The site on this Aeromonas phage integrase SAM-like domain-containing protein poses an awkward chemical problem. It is mostly helical, rich in lysine and other polar residues, and short of hydrophobic surface. A binder has to pay for stripping water from those groups, by pairing their charges or by packing against what carbon they expose.

The target sequence was: MNKQTNKRTVQKQKTKHNTVRSVIVDEHSLASAIRQHLEIKKYQYAQTTYDISKRKAEQLIKWIGDKPLTSYRASDIELLVVRFCNKKYKGNTINQYLDILRQVFARAVSDGVIHTSPMDGIKKM

The starting design, a helical minibinder of 64 residues, was: NSAEERLLRALLEMQRKLDRMEEEVEKSEEGESEEGKRLAEEYRSKAEMLDEMAALVAKRIRAQ

Here is the predicted structure of the unmutated complex.
């Protein structure tokens, strides 16, 4: 449903937000953003840290799917956390995956691909 | 290529294998049974333990 109140809504009144999302979004999926995150880490961190991060990122891509960055909502991330909890993952493990997502979405905000991160309301375990 | 670097790579390879084994159990008919859930949890628990070991080994490599 359209959300018009004092925020930009999808109903026809706030075209600036929709235009930015429409023009930019189709080139940037979450899986590709995670892979880009890895490439940056390859050159920023010690090889051992990169190797550990690479395994986690590869697993995360298998779990989260490959949708445009703009299509993710906090509820999508909450469902992922529920899946981790149902599989009895330790909280620290869940946090390590969430940290990858925080960095990926933060870069997407910084790059102007999305306006706000779906991670903003996601608490640490 | 020190012995510790080979150990780190082996730990990471074992983690990937355990990840695949967990995934295969979850996809199977037995994956929804209590026994399948317990087995998948065992693979995940072992992978988490190896992750902790990999972090320790990586710390030792960096300290050299």
């Amino acid at each position: 449903m359209n959300k018009q109140t004092n925020k930009r809504t999808v109903q026809k009144q706030k075209t600036k937000h929709n235009t930015v999302r429409s023009v930019i979004v189709d080139e940037h999926s979450l899986a590709s953003a995670i892979r880009q995150h890895l490439e940056i880490k390859k050159y920023q961190y010690a090889q051992t840290t990169y190797d550990i991060s690479k395994r986690k990122a590869e697993q995360l891509i298998k779990w989260i799917g490959d949708k445009p960055l703009t299509s993710y909502r906090a509820s999508d991330i909450e469902l992922l956390v529920v899946r981790f909890c149902n599989k009895k993952y330790k909280g620290n493990t869940i946090n390590q995956y969430l940290d990858i997502l925080r960095q990926v979405f933060a870069r997407a905000v910084s790059d102007g691909v999305i306006h706000t991160s779906p991670m903003d309301g996601i608490k640490k375990m | 290529n020190s012995a510790e670097e080979r150990l780190l790579r082996a730990l990471l390879e074992m983690q990937r294998k355990l990840d695949r084994m967990e995934e295969e159990v979850e996809k199977s008919e037995e994956g929804e049974s209590e026994e399948g859930k317990r087995l998948a949890e065992e693979y995940r628990s072992k992978a988490e333990m190896l992750d902790e070991m990999a972090a320790l080994v990586a710390k030792r490599i960096r300290a050299q």

All structures and binding effects described here were predicted by computation, and none was measured at the bench. Each candidate carried one substitution and was compared with the parent sequence, meaning the best design up to that point.

## Candidate 1: D19T

With D19T applied, predicted binding was greatly reduced. D19, on the binder's first helix, had formed a salt bridge with target R55 and packed against target Q59. Threonine is neutral and branched close to the backbone, and the variant found no reliable binding pose, plausibly because the charge pair was gone.

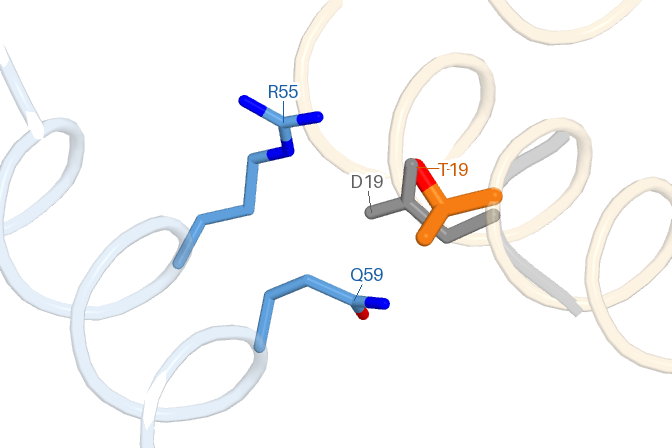
D19T laid onto the parent's pose near target R55 and Q59, with the old side chain gray, the new one orange and target residues blue. In every panel, a dashed line is a polar contact in that particular model; the text follows the consensus of the predictions, so the two can differ.

## Candidate 2: D19N

The D19N variant's modelled engagement with the target also faded sharply, and its placement was uncertain. Asparagine keeps nearly the shape of aspartate without the charge, so this pointed more directly to the salt bridge with target R55. D19 stayed.

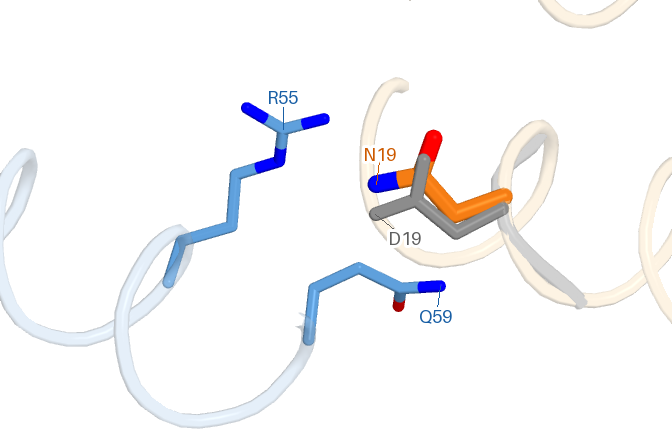
D19N superimposed on the parent's pose, with target R55 and Q59.

## Candidate 3: R62V

The R62V variant was predicted to engage the target about as strongly as the parent sequence did. Binder R62, near the end of the second helix, only grazed target A46, T48 and T49, and valine still grazed the first two. There was apparently little to lose, and arginine was retained.

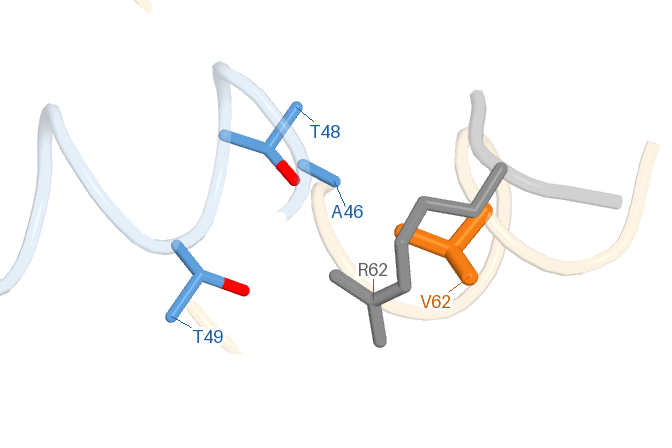
R62V beside target A46, T48 and T49.

## Candidate 4: L8F

With L8F in place, computed binding was greatly enhanced. Leucine on the first helix had packed against target T48 alone, whereas phenylalanine also reached target D51 and I52. The broad ring probably covered this partly nonpolar patch more fully.

Elsewhere, binder R9 gained a salt bridge to target D51, and binder R44 exchanged a hydrogen bond to the backbone of target K87 for one to Y89. Binder L12 and D19 lost their packing against target I52 and Q59, respectively. This became the parent sequence.

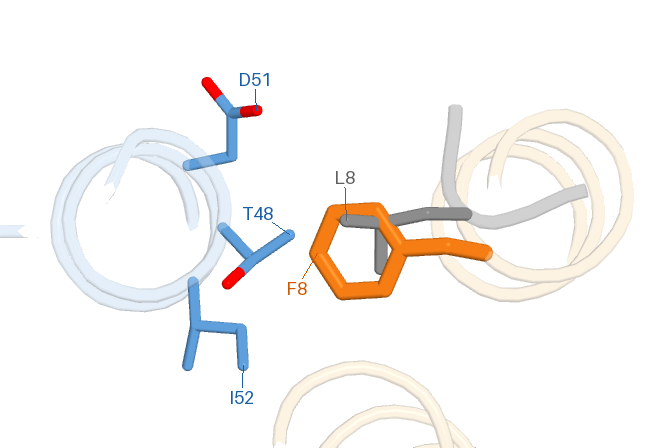
L8F with target T48, D51 and I52.

## Candidate 5: E48D

The E48D variant's predicted engagement weakened. From the second helix, E48 had lain against target K90 and T93 and hydrogen-bonded to T93. Aspartate, one methylene shorter, hardly reached T93, suggesting that charge alone was insufficient. Binder D19 regained target Q59, but binder R16 and R44 lost packing against target R55 and K88. Glutamate was kept.

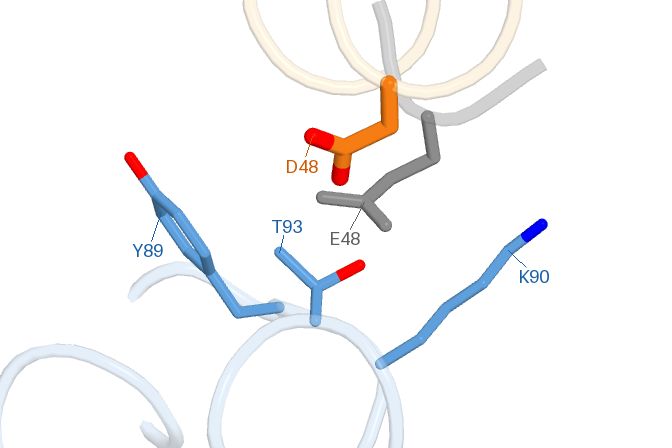
E48D near target Y89, K90 and T93.

## Candidate 6: R44A

The R44A variant was predicted to engage the target more strongly than the parent sequence did. Arginine on the second helix had packed against target loop residues K88 and Y89, hydrogen-bonding to the latter, while alanine sat against K87 and Y89. Removing a bulky cation from beside these lysines may have outweighed the lost bond.

Binder D19 recovered target Q59, although binder R16 and I61 lost packing against target R55 and T48. R44A was carried forward alongside L8F.

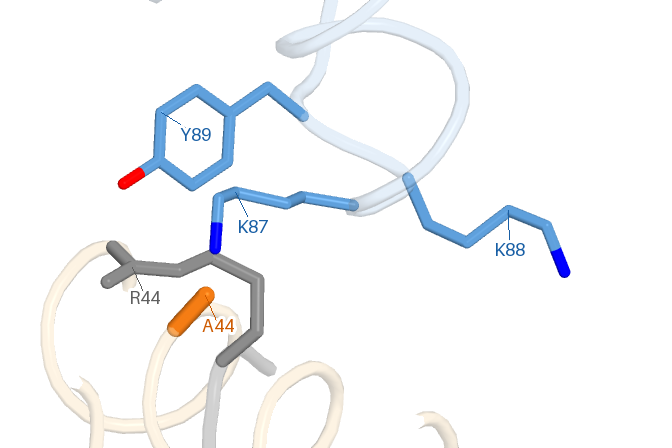
R44A with target K87, K88 and Y89.

## Candidate 7: A47L

With A47L applied, expected binding fell steeply. Alanine on the second helix had only brushed target R55, and leucine left no dependable pose. The alanine probably left room that a larger side chain would overfill, and it was retained.

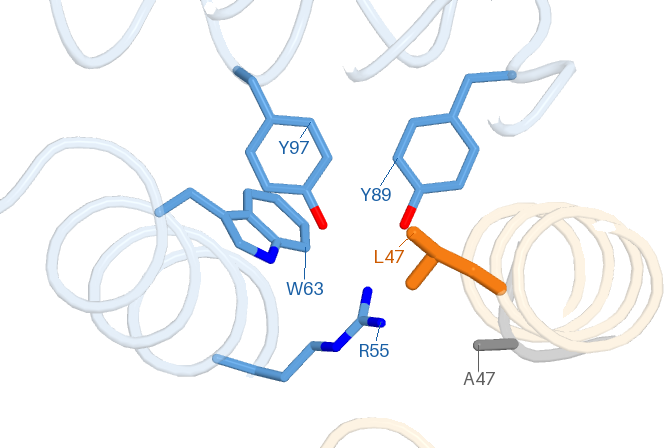
A47L laid onto the parent's pose, with target R55, W63, Y89 and Y97.

## Candidate 8: L12M

The L12M variant's modelled engagement held roughly steady. Leucine on the first helix packed against target D51, and the longer, more flexible methionine added target I52. Binder F8 already covered that isoleucine, which may be why the addition bought nothing evident. Leucine stayed.

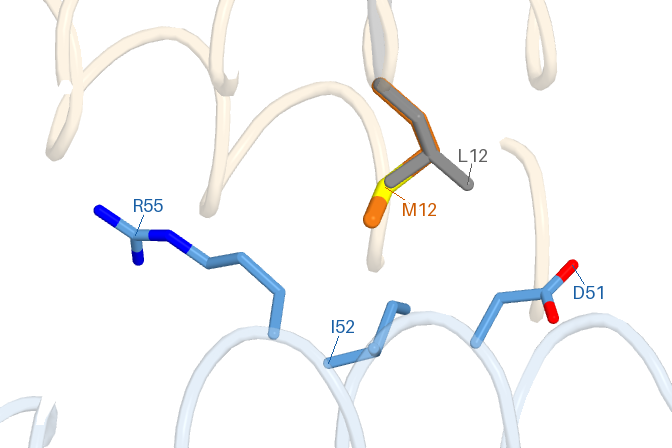
L12M beside target D51, I52 and R55.

## Candidate 9: I61Q

The I61Q variant was predicted to engage the target far less strongly than the parent sequence did. Isoleucine made only glancing contact with target T48, which hardly explained why the variant could not be placed with confidence. Perhaps it supported the binder's own helix packing in a way that polar glutamine could not. The substitution was dropped.

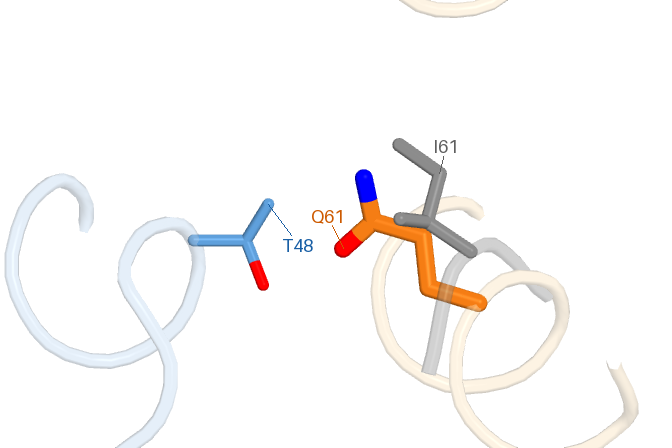
I61Q superimposed on the parent's pose, near target T48.

## Candidate 10: A44V

With A44V applied, computed binding was severely reduced. Alanine had fitted against target K87 and Y89, but valine gave no credible pose. Size alone seemed an unlikely cause, since the larger arginine had been accommodated. Valine's branching near the backbone, or its lower helix propensity, was more plausible. Alanine remained.

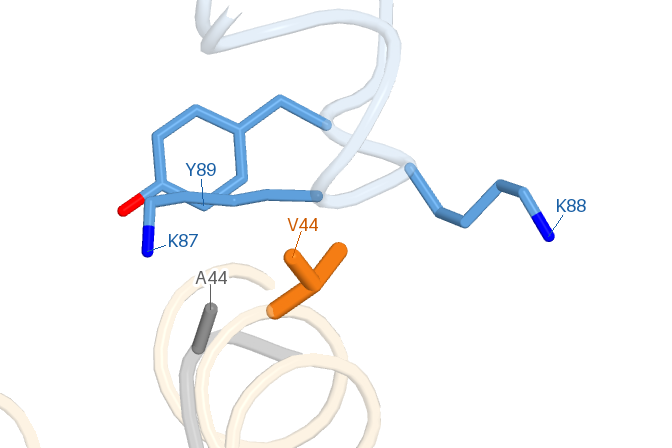
A44V laid onto the parent's pose, with target K87, K88 and Y89.

## Candidate 11: E41L

The E41L variant's predicted engagement was little changed. Glutamate on the second helix had rested against target K88, and leucine rested against K87 instead. Binder A44 lost its packing against target K87 and Y89, and binder R9 its salt bridge to target D51. The interface seemed to tolerate this rearrangement, but E41L was not adopted.

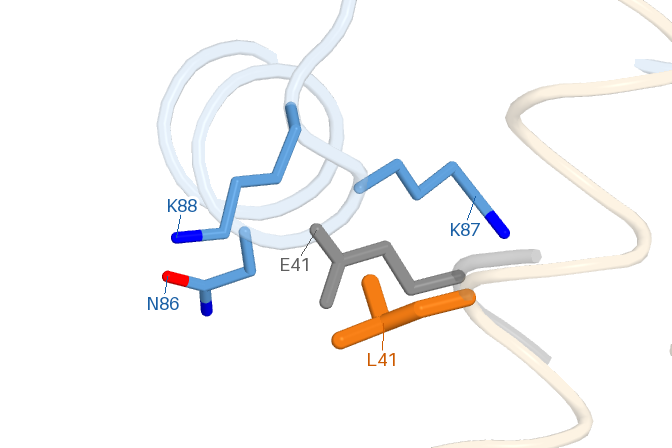
E41L near target N86, K87 and K88.

## Candidate 12: E48D

The E48D variant, now made in the A44 background, was predicted to bind less strongly than the parent sequence. This time aspartate kept the hydrogen bonds to target T93 and the K90 backbone, and the packing against Y89 and T93, but no longer packed against K90.

Salt bridges from binder R9 and E23 to target D51 and K62 also went, as did binder A44's contact with target Y89. Both backgrounds thus appeared to favor glutamate's reach, and E48 stayed.

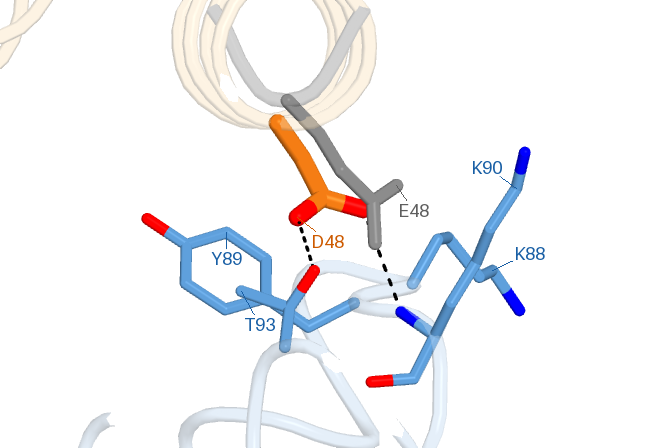
E48D with target K88, Y89, K90 and T93.

## Candidate 13: F8A

With F8A applied, predicted binding dropped drastically. Phenylalanine had spanned target T48, D51 and I52, and with only a methyl group there, no trustworthy pose emerged. The rising order of alanine, leucine and phenylalanine suggested that coverage of this patch mattered. F8 was kept.

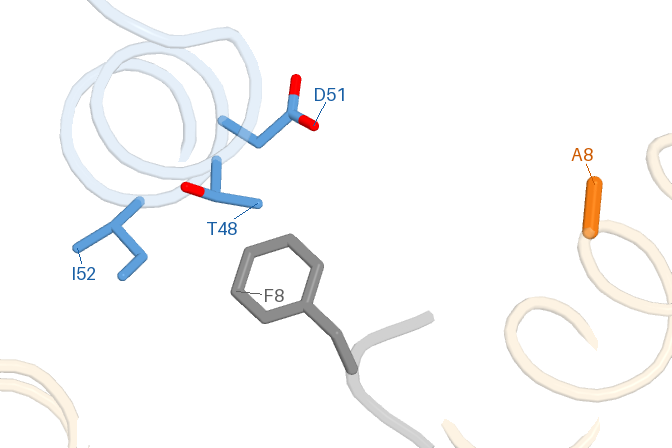
F8A superimposed on the parent's pose, with target T48, D51 and I52.

## Candidate 14: R9L

The R9L variant's computed engagement faded. Arginine on the first helix had formed a salt bridge with target D51, which leucine scarcely touched. Binder R16 picked up packing against target R55 and a salt bridge to E58, apparently without making up for the lost pair. R9 was retained.

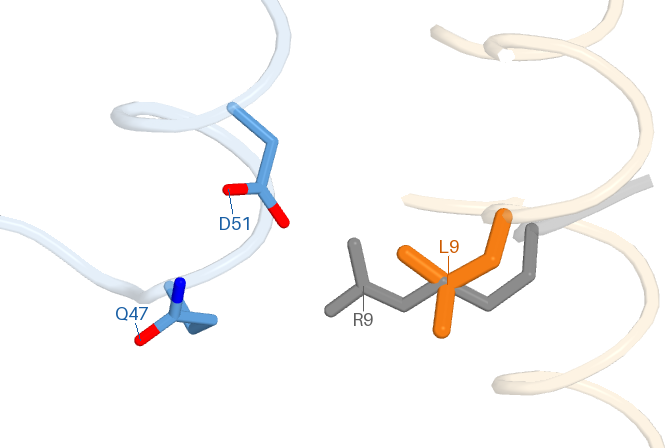
R9L beside target Q47 and D51.

## Candidate 15: E23D

The E23D variant was expected to bind about as strongly as the parent sequence. Glutamate on the first helix had formed a salt bridge with target K62, and the shorter aspartate barely reached it. That bridge was probably worth little, as is common for solvent-exposed pairs. The parent sequence stood.

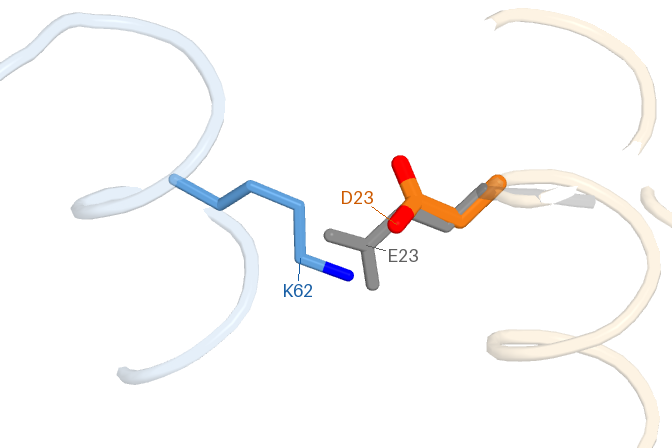
E23D near target K62.

## Candidate 16: Q15H

With Q15H applied, modelled binding was greatly reduced. Glutamine on the first helix had packed against target R55, and histidine kept that contact and added a hydrogen bond. Binder R16 also gained target R55 and E58, and binder I61 regained target T48. These contacts did not explain the loss. Glutamine stayed.

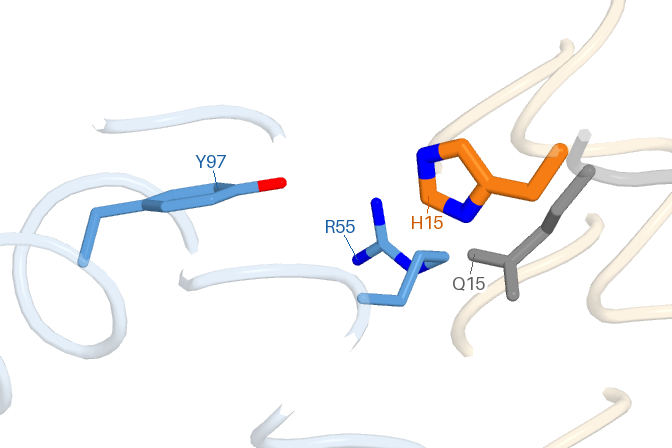
Q15H with target R55 and Y97.

## Candidate 17: R16Y

The R16Y variant's predicted engagement intensified. In the parent sequence, this first-helix arginine had no persistent target contact. Tyrosine packed against target R55 and hydrogen-bonded to target E58, and a neutral ring probably made a better neighbor for R55 than another cation. Target R55 also gained packing from binder L12 and a hydrogen bond from binder Q15. R16Y joined the parent sequence.

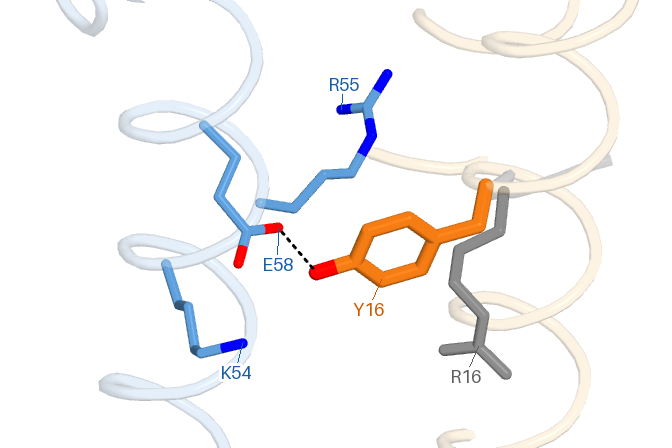
R16Y beside target K54, R55 and E58.

## Candidate 18: A54R

The A54R variant was predicted to engage the target far more weakly than the parent sequence did. Alanine on the second helix had lightly touched target I52, and arginine left no convincing pose. A long cation may have crowded the interface or been repelled by target R55. It was not kept.

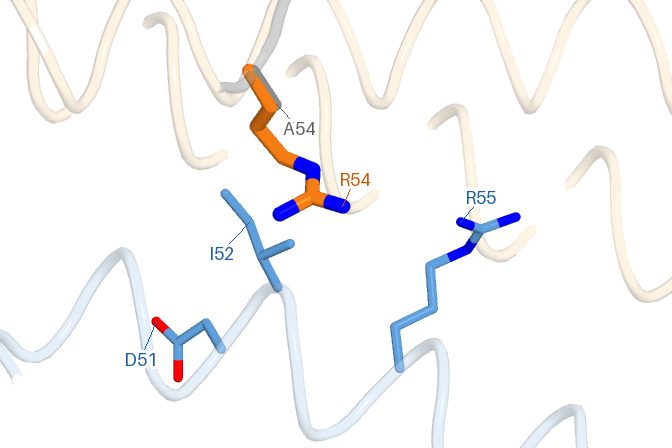
A54R laid onto the parent's pose, with target D51, I52 and R55.

## What the predictions favored

The best design overall was L8F/R16Y/R44A, with a confidently modelled interface and far better predicted binding than the start. Its sequence was: NSAEERLFRALLEMQYKLDRMEEEVEKSEEGESEEGKRLAEEYASKAEMLDEMAALVAKRIRAQ

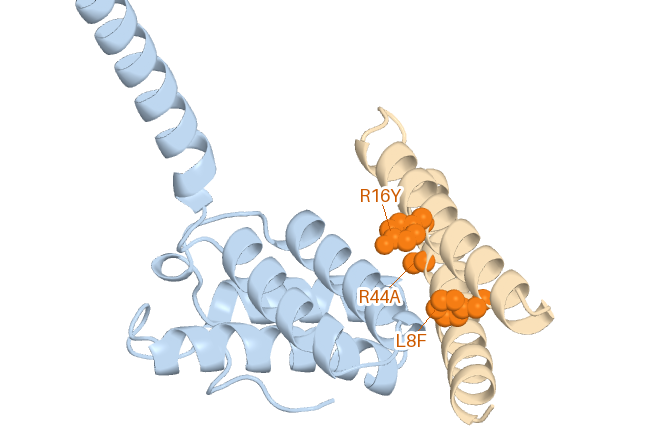
The whole final complex, with the target pale blue, the binder pale orange and the L8F/R16Y/R44A side chains as orange spheres.

On the binder's first helix, the predictions favored an aromatic ring at position 8 over target T48, D51 and I52, with arginine at 9 available to target D51, although that salt bridge was not among the final contacts. Target R55 was best served by a surrounding group of binder residues: a carboxylate at 19, glutamine at 15, leucine at 12 and a tyrosine at 16 that also reached target E58.

On the second helix, they favored full-length glutamate at 48 against target Y89, K90 and T93, and alanine at 44, 47 and 54. Binder acids also paired with target lysines (E22 and E26 with K87, D51 with K56, E52 with K90), though those acids were never varied. Binder positions 12, 23, 41 and 62 each tolerated the one alternative tried.

The predictions argued against neutralizing binder D19, shrinking F8 or E48, and putting leucine at 9, histidine at 15 or glutamine at 61. They also warned against valine at 44 and bulk at 47 or 54, where light contact with the target apparently did not mean there was room to spare.